Binder substitutions against a Paenibacillaceae DUF1320 protein

The target is a DUF1320 domain-containing protein from Paenibacillaceae, or possibly one domain of it.

Target sequence: MANKILTTETYHEEVRGRLGVTEDVISNVDIDALSVLPIAEAKVIADVPDYAELVDDDRNYVYAAAVNMVAAILAPSMTARIAKSKKDFDFSIENQVVDWRARGIQLVDDAYALIDLISTVTPSADAPIFGVAGPTRFKERRRC

Starting minibinder sequence: GEDDEFEEALLKRFEEDVKWLKEILEKNGKGDPEEAEKIIKSLMDEYKEFIEDIDKRKKKRKKKR

Every structure here is modeled, so each effect on binding is a prediction and not a measurement.

1. The starting design, our initial running best, receives p.Arg13Lys, p.Trp20Leu and p.Phe50Leu. In the binder's first helix, Arg13 hydrogen-bonds to target Ser35 and rests on Val36 and Ile73 near positively charged Arg81, while Trp20 lies against target Arg81 and Lys84. In its second helix, Phe50 covers target Pro76, Arg101, Gly104 and Ile105. On this prediction, the substitutions would weaken binding, so they are dropped. No reliable pose emerges, leaving the cause unclear.

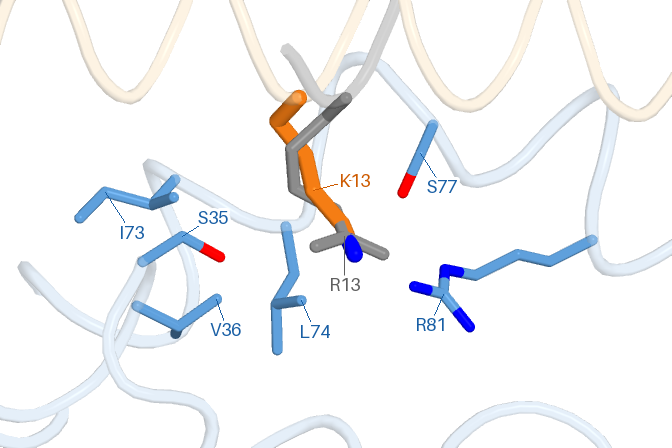
Binder p.Arg13Lys beside target Ser35, Val36, Ile73 and Arg81, with the old side chain gray, the new one orange and target residues blue. Here and below, any dashes link polar atoms that lie close in one sampled model; the text counts only contacts that most of the models share.

2. This mutant combines p.Glu5Met, p.Phe6Val, p.Asp17Gln and p.Tyr47Trp. On the target, Glu5 grazes Ile39, Phe6 covers Ile39, Lys43, Met69 and Ile73, Asp17 meets Ser77, and Tyr47 rests on Pro76 and Ser77, hydrogen-bonding to the latter's backbone. In this variant, predicted recognition is much poorer, and it is discarded. Its placement is uncertain, though shrinking Phe6 may sacrifice hydrophobic contact.

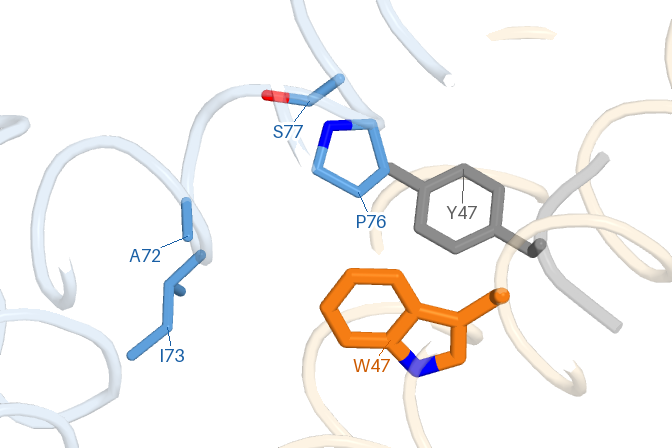
Binder p.Tyr47Trp with target Ala72, Ile73, Pro76 and Ser77.

3. The substitution p.Ile24Val shortens a first-helix residue lying against target Lys84. Relative to the running best, it is expected to bind about the same, and it is not adopted. Val24 touches target Phe89 instead, so one nonpolar contact apparently replaces another.

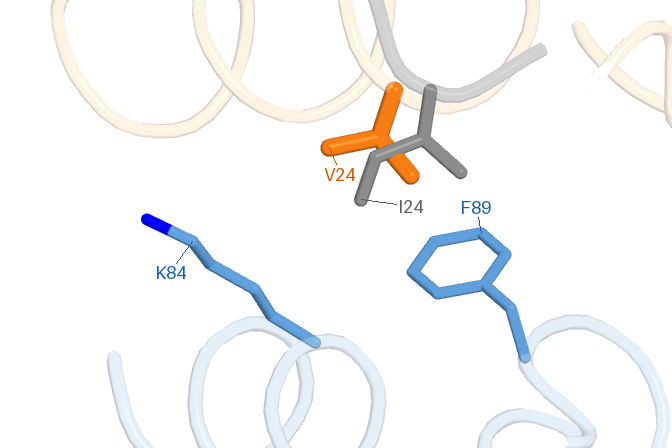
Binder p.Ile24Val with target Lys84 and Phe89.

4. With p.Arg13Leu, the binder gives up the arginine that bonds to target Ser35 and lies over Val36 and Ile73, near Arg81. On this prediction, binding would be much stronger, and the mutant becomes the running best. Leu13 keeps both hydrophobic contacts, and binder Arg61 gains one with target Ser124. Escaping repulsion from Arg81, with a side chain suited to a greasy patch, probably outweighs the lost hydrogen bond.

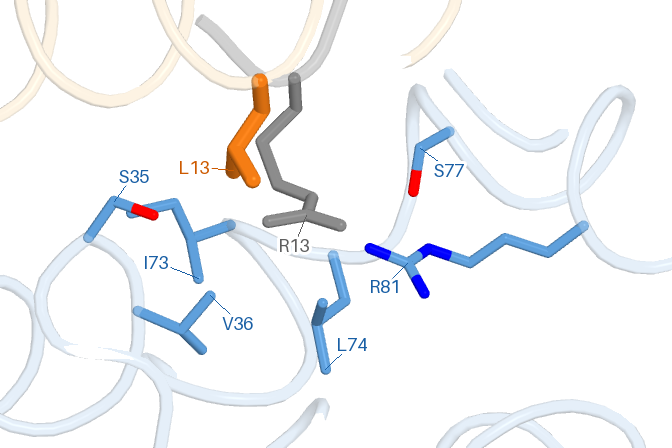
Binder p.Arg13Leu with target Ser35, Val36, Ile73 and Arg81.

5. Next come p.Ala9Tyr, p.Asp17Leu and p.Asp53Tyr. Ala9 sits against target Ile39, Asp17 against Ser77 and Ala80, and Asp53 forms a salt bridge with target Arg101 beside Ile105. Modeled recognition of the target is far poorer, and the running best stands. There is no dependable pose to inspect, but tyrosine may crowd a spot where alanine already reaches the target.

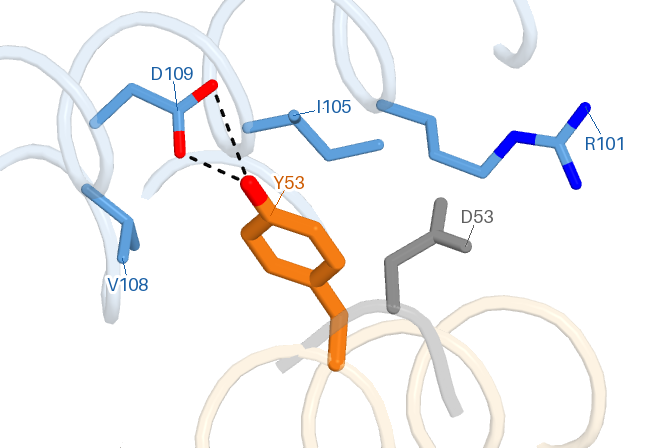
Binder p.Asp53Tyr with target Arg101, Ile105, Val108 and Asp109.

6. Four second-helix residues change through p.Glu35Asp, p.Tyr47Gln, p.Glu49Thr and p.Arg61Leu. On the target, Glu35 brushes Asp90, Tyr47 rests on Pro76, Glu49 rests on Arg101, and Arg61 pairs with Asp47 and Asp116 while touching Tyr112 and Ser124. Relative to the running best, this mutant is predicted to bind far worse and is rejected. The first three new residues make no lasting contact, and Leu61 keeps only Tyr112. These combined losses plausibly outweigh a new contact between binder Phe14 and target Pro76.

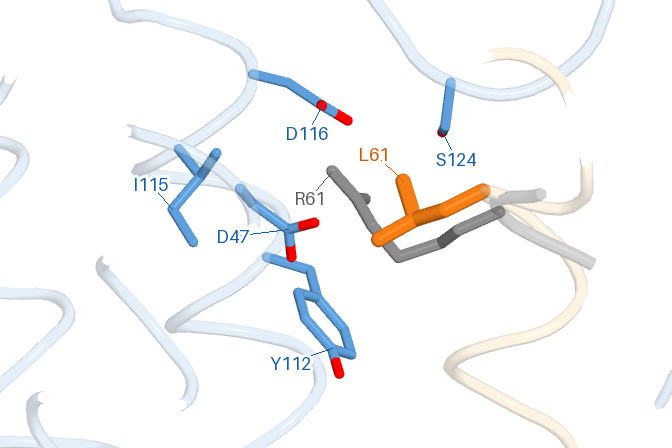
Binder p.Arg61Leu with target Asp47, Tyr112, Asp116 and Ser124.

7. Phenylalanine enters through p.Leu13Phe, p.Arg57Phe and p.Arg61Phe. Leu13 covers target Val36 and Ile73, Arg57 pairs with target Asp109, and Arg61 pairs with Asp47 and Asp116. On this prediction, binding would be much weaker, so none is kept. The model cannot place the binder convincingly. Phenylalanine offers those aspartates neither charge nor a hydrogen bond, which may contribute.

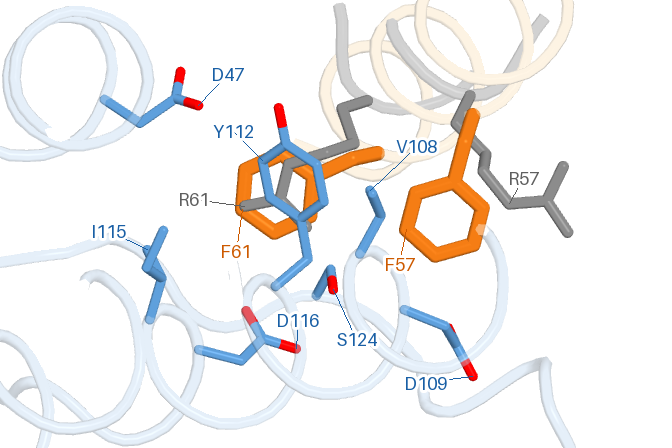
Binder p.Arg57Phe and p.Arg61Phe with target Asp47, Asp109, Tyr112 and Asp116.

8. On its own, p.Arg57Glu reverses the charge of the residue paired with target Asp109. In this variant, computed recognition is far poorer, and arginine stays. Glu57 touches target Ile105 but sits close to Asp109, and binder Arg61 loses target Ser124. Turning attraction into repulsion is the likely cause.

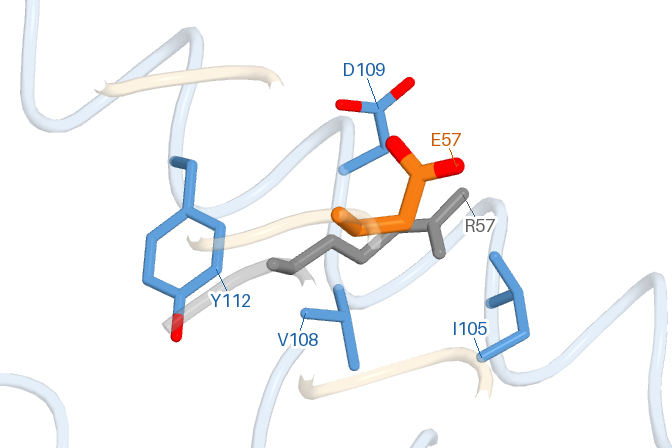
Binder p.Arg57Glu with target Ile105, Val108, Asp109 and Tyr112.

9. This mutant carries p.Tyr47His, p.Phe50Leu, p.Arg57Gln and p.Arg61Tyr. Both original rings lie on target Pro76, Phe50 also reaches Arg101, Gly104 and Ile105, and the arginines pair with target Asp109, Asp47 and Asp116. Relative to the running best, predicted binding is much worse, and the set is dropped. No trustworthy pose results, and altered packing cannot be separated from lost charge.

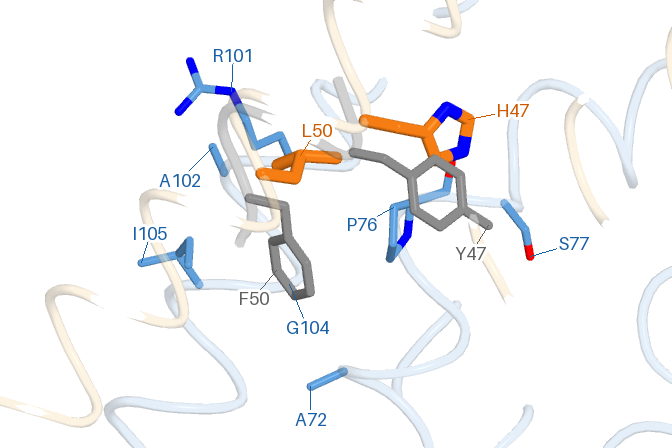
Binder p.Phe50Leu and p.Tyr47His, overlaid on the earlier design's pose, with target Pro76, Arg101, Gly104 and Ile105.

10. Here p.Arg57Lys changes the partner of target Asp109, and p.Lys62Gln changes a residue with no persistent target contact. On this prediction, binding would be essentially unchanged, so the running best remains. Lys57 preserves the salt bridge and touches target Ile105, while Gln62 stays free. Positive charge seems to matter more at position 57 than arginine's particular shape.

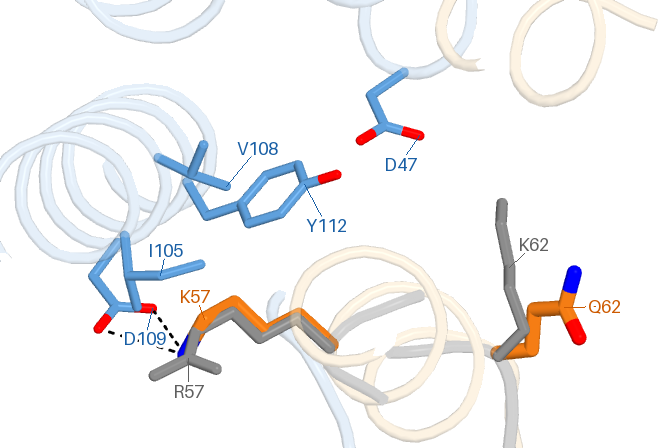
Binder p.Arg57Lys and p.Lys62Gln with target Asp47, Ile105 and Asp109.

11. The pair p.Ile39Val and p.Glu49Lys alters second-helix residues resting on target Phe89 and Arg101, respectively. Predicted recognition improves, making this mutant the running best. Both contacts persist, but Lys49 now brings a like charge near Arg101, and binder Arg61 loses target Ser124. The contacts do not explain the gain.

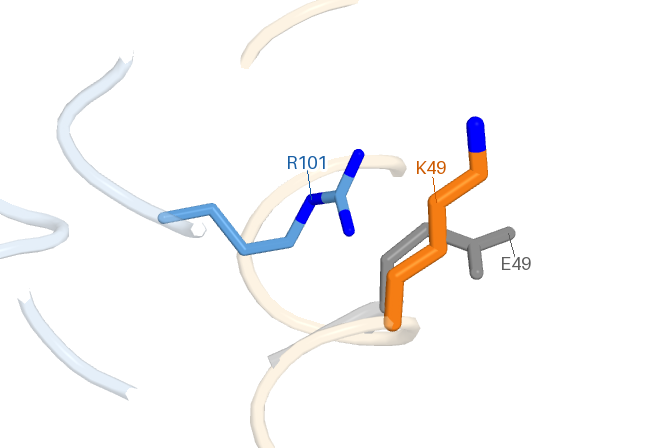
Binder p.Glu49Lys with target Arg101.

12. This mutant has p.Glu2Gln, p.Trp20Phe, p.Glu35Asp and p.Leu43Tyr. On the target, Glu2 meets Ala46, Trp20 covers Arg81 and Lys84, Glu35 has no stable partner, and Leu43 skims Pro76. Relative to the running best, it is expected to bind worse and is set aside. Tyr43 hydrogen-bonds to the backbone of target Pro76 and touches Thr79, while Phe20 trades Arg81 for Ala83. Binder Ala9 and Ile24 lose target Ser35 and Lys84, respectively, so slippage along the first helix may outweigh the new bond.

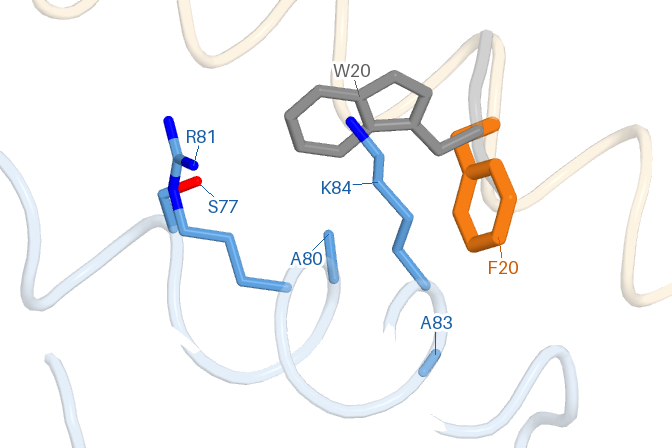
Binder p.Trp20Phe with target Arg81, Ala83 and Lys84.

13. Now p.Phe50Leu, at the ring covering target Pro76, Arg101, Gly104 and Ile105, accompanies p.Lys58Met, at a residue without a regular partner. On this prediction, binding would be far weaker, and both are discarded. Met58 reaches target Lys43, but Leu50 misses Gly104, and binder Ile54 and Ala9 lose target Ile105 and Ser35. Leucine probably underfills the space that glycine leaves for a ring, although its effect is not isolated.

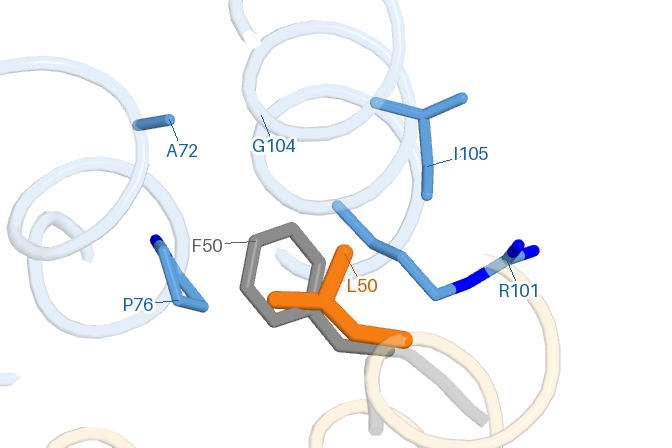
Binder p.Phe50Leu with target Pro76, Arg101, Gly104 and Ile105.

14. The substitutions are p.Asp4Glu, p.Ser42Ile and p.Ile54Val. Neither Asp4 nor Ser42 steadily engages the target, while Ile54 rests on target Ile105 and Val108. In this variant, modeled recognition is better, and it becomes the running best. Glu4 stays free and Val54 makes only glancing contacts, but Ile42 meets target Glu94. Binder Leu43 and Glu46 gain target Val97, and Glu46 also gains Val98 and no longer sits near like-charged Asp99. Closer packing here may explain the improvement, despite binder Phe6 losing target Met69.

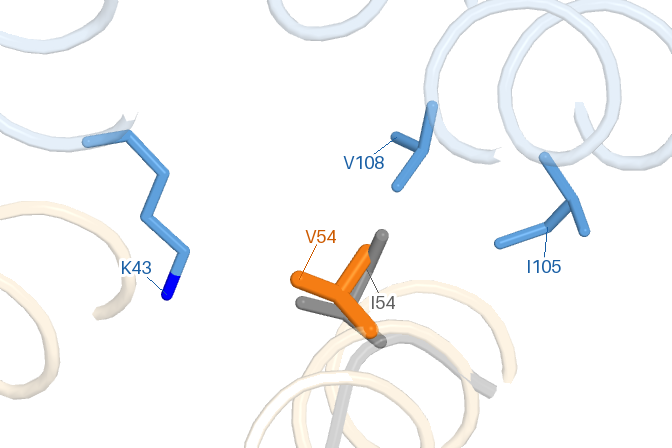
Binder p.Ile54Val with target Lys43, Ile105 and Val108.

15. This mutant joins p.Glu5Asp, p.Phe6Tyr, p.Lys49Arg and p.Phe50Ile. On the target, Glu5 grazes Ile39, Phe6 covers Ile39, Lys43 and Ile73, Lys49 adjoins Arg101, and Phe50 fills the patch around Gly104. Relative to the running best, it is predicted to bind far worse and is rejected. Its pose is unresolved, but the result again fits a preference for phenylalanine at positions 6 and 50.

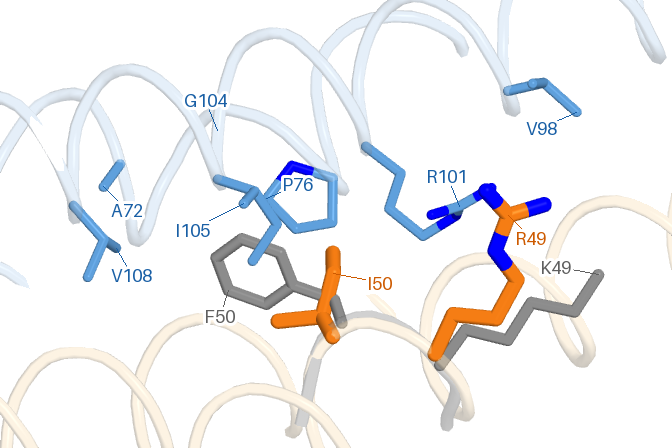
Binder p.Phe50Ile and p.Lys49Arg, overlaid on the earlier design's pose, with target Pro76, Arg101, Gly104 and Ile105.

16. Next are p.Glu2Ile, p.Asp3Glu, p.Arg57Gln and p.Arg65Lys. Glu2 touches target Ala42, Lys43 and Ala46, Asp3 pairs with Lys43, Arg57 pairs with target Asp109 between Ile105 and Tyr112, and terminal Arg65 is free. On this prediction, binding would be weaker, so the running best stands. Glu3 keeps its salt bridge, Ile2 loses Ala46, and Lys65 brushes target Thr122. Gln57 leaves Ile105 and offers Asp109 a neutral hydrogen bond, probably a poor replacement for a charge pair.

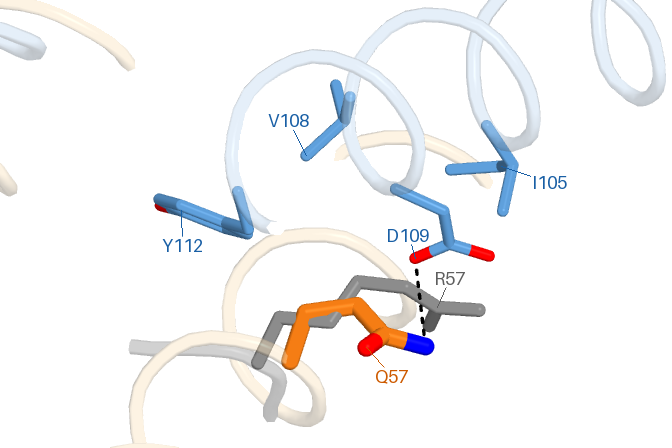
Binder p.Arg57Gln with target Ile105, Asp109 and Tyr112.

17. This mutant combines p.Leu10Met, p.Lys12Ala, p.Ile24Val and p.Glu35Asn. On the target, Leu10 meets Ile73, Lys12 skims Ser35, Ile24 touches Ala83, Lys84 and Asp88, and Glu35 has no steady partner. Computed recognition is better, and this becomes the running best. Met10 reaches target Pro76, Val24 settles on Asp88 and Phe89, and binder Glu2 replaces Asp3 in pairing with target Lys43. The valine made little difference alone in an earlier background, and these contact swaps reveal no clear cause.

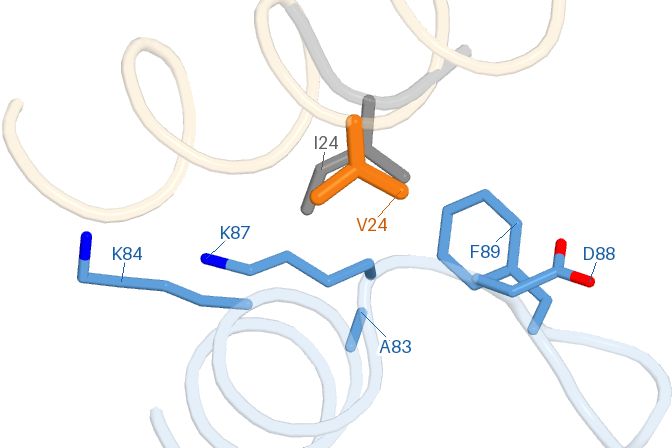
Binder p.Ile24Val with target Ala83, Lys84, Asp88 and Phe89.

18. Here the binder receives p.Trp20Asp, p.Glu46Ser, p.Asp53Glu and p.Arg61Trp. Trp20 lies on target Arg81 and Lys84, Glu46 and Asp53 both pair with target Arg101, and Arg61 pairs with target Asp47 and Asp116 beside Tyr112. Relative to the running best, this mutant is predicted to bind better and is kept. Asp20 forms a salt bridge with Lys84, Ser46 hydrogen-bonds to Arg101, and Glu53 retains only target Ile105. Trp61 spreads over target Asp47, Tyr112, Ile115 and Val121 and hydrogen-bonds to Asp116. Its broad ring and NH donor, a combination leucine and phenylalanine lack, may help offset the lost salt bridges, but no substitution can be credited alone.

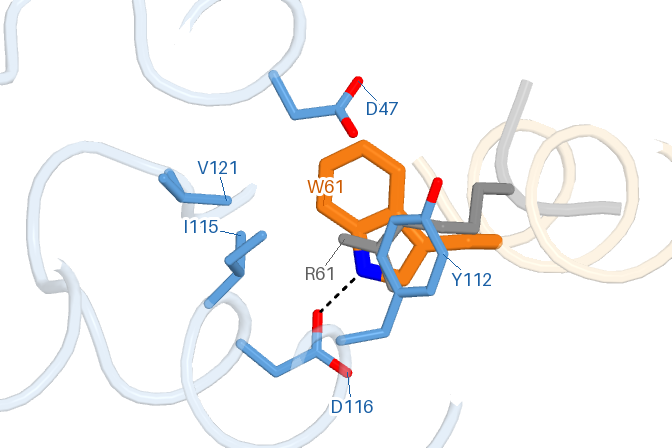
Binder p.Arg61Trp with target Asp47, Tyr112, Ile115, Asp116 and Val121.

The best design overall carries the substitutions of mutants 4, 11, 14, 17 and 18. Its interface is modeled with confidence, and its predicted binding is far better than that of the starting design.

Final sequence: GEDEEFEEAMLALFEEDVKDLKEVLEKNGKGDPENAEKVIKILMDSYKKFIEEVDKRKKKWKKKR

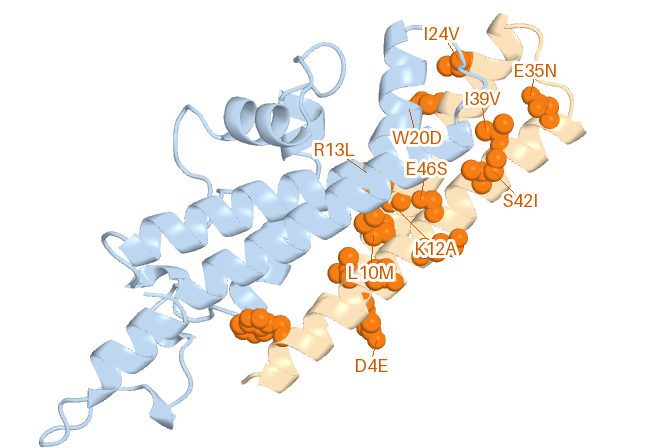
The final complex, with the target pale blue, the binder pale orange and side chains that differ from the start as orange spheres.

The predictions favor a nonpolar framework on the binder: Phe6 over target Ile39 and Ile73, compact Leu13 against target Val36, Tyr47 and Phe50 around target Pro76 and Gly104, and aliphatic residues at 21, 24, 25 and 39 around target Phe89. They also favor arginine or lysine at binder position 57, facing target Asp109. The evidence is clearest at 13 and 57, where single substitutions were tested. Ile42 near target Val97, Asp20 beside target Lys84 and Trp61 over target Tyr112 and Ile115 are supported only in combination.

The predictions argue against a positive charge at binder position 13 and an acidic residue at 57. Less directly, they discourage a neutral residue at 57 and the replacements tried for Phe6, Tyr47 and Phe50, since every mutant carrying one is predicted to bind worse.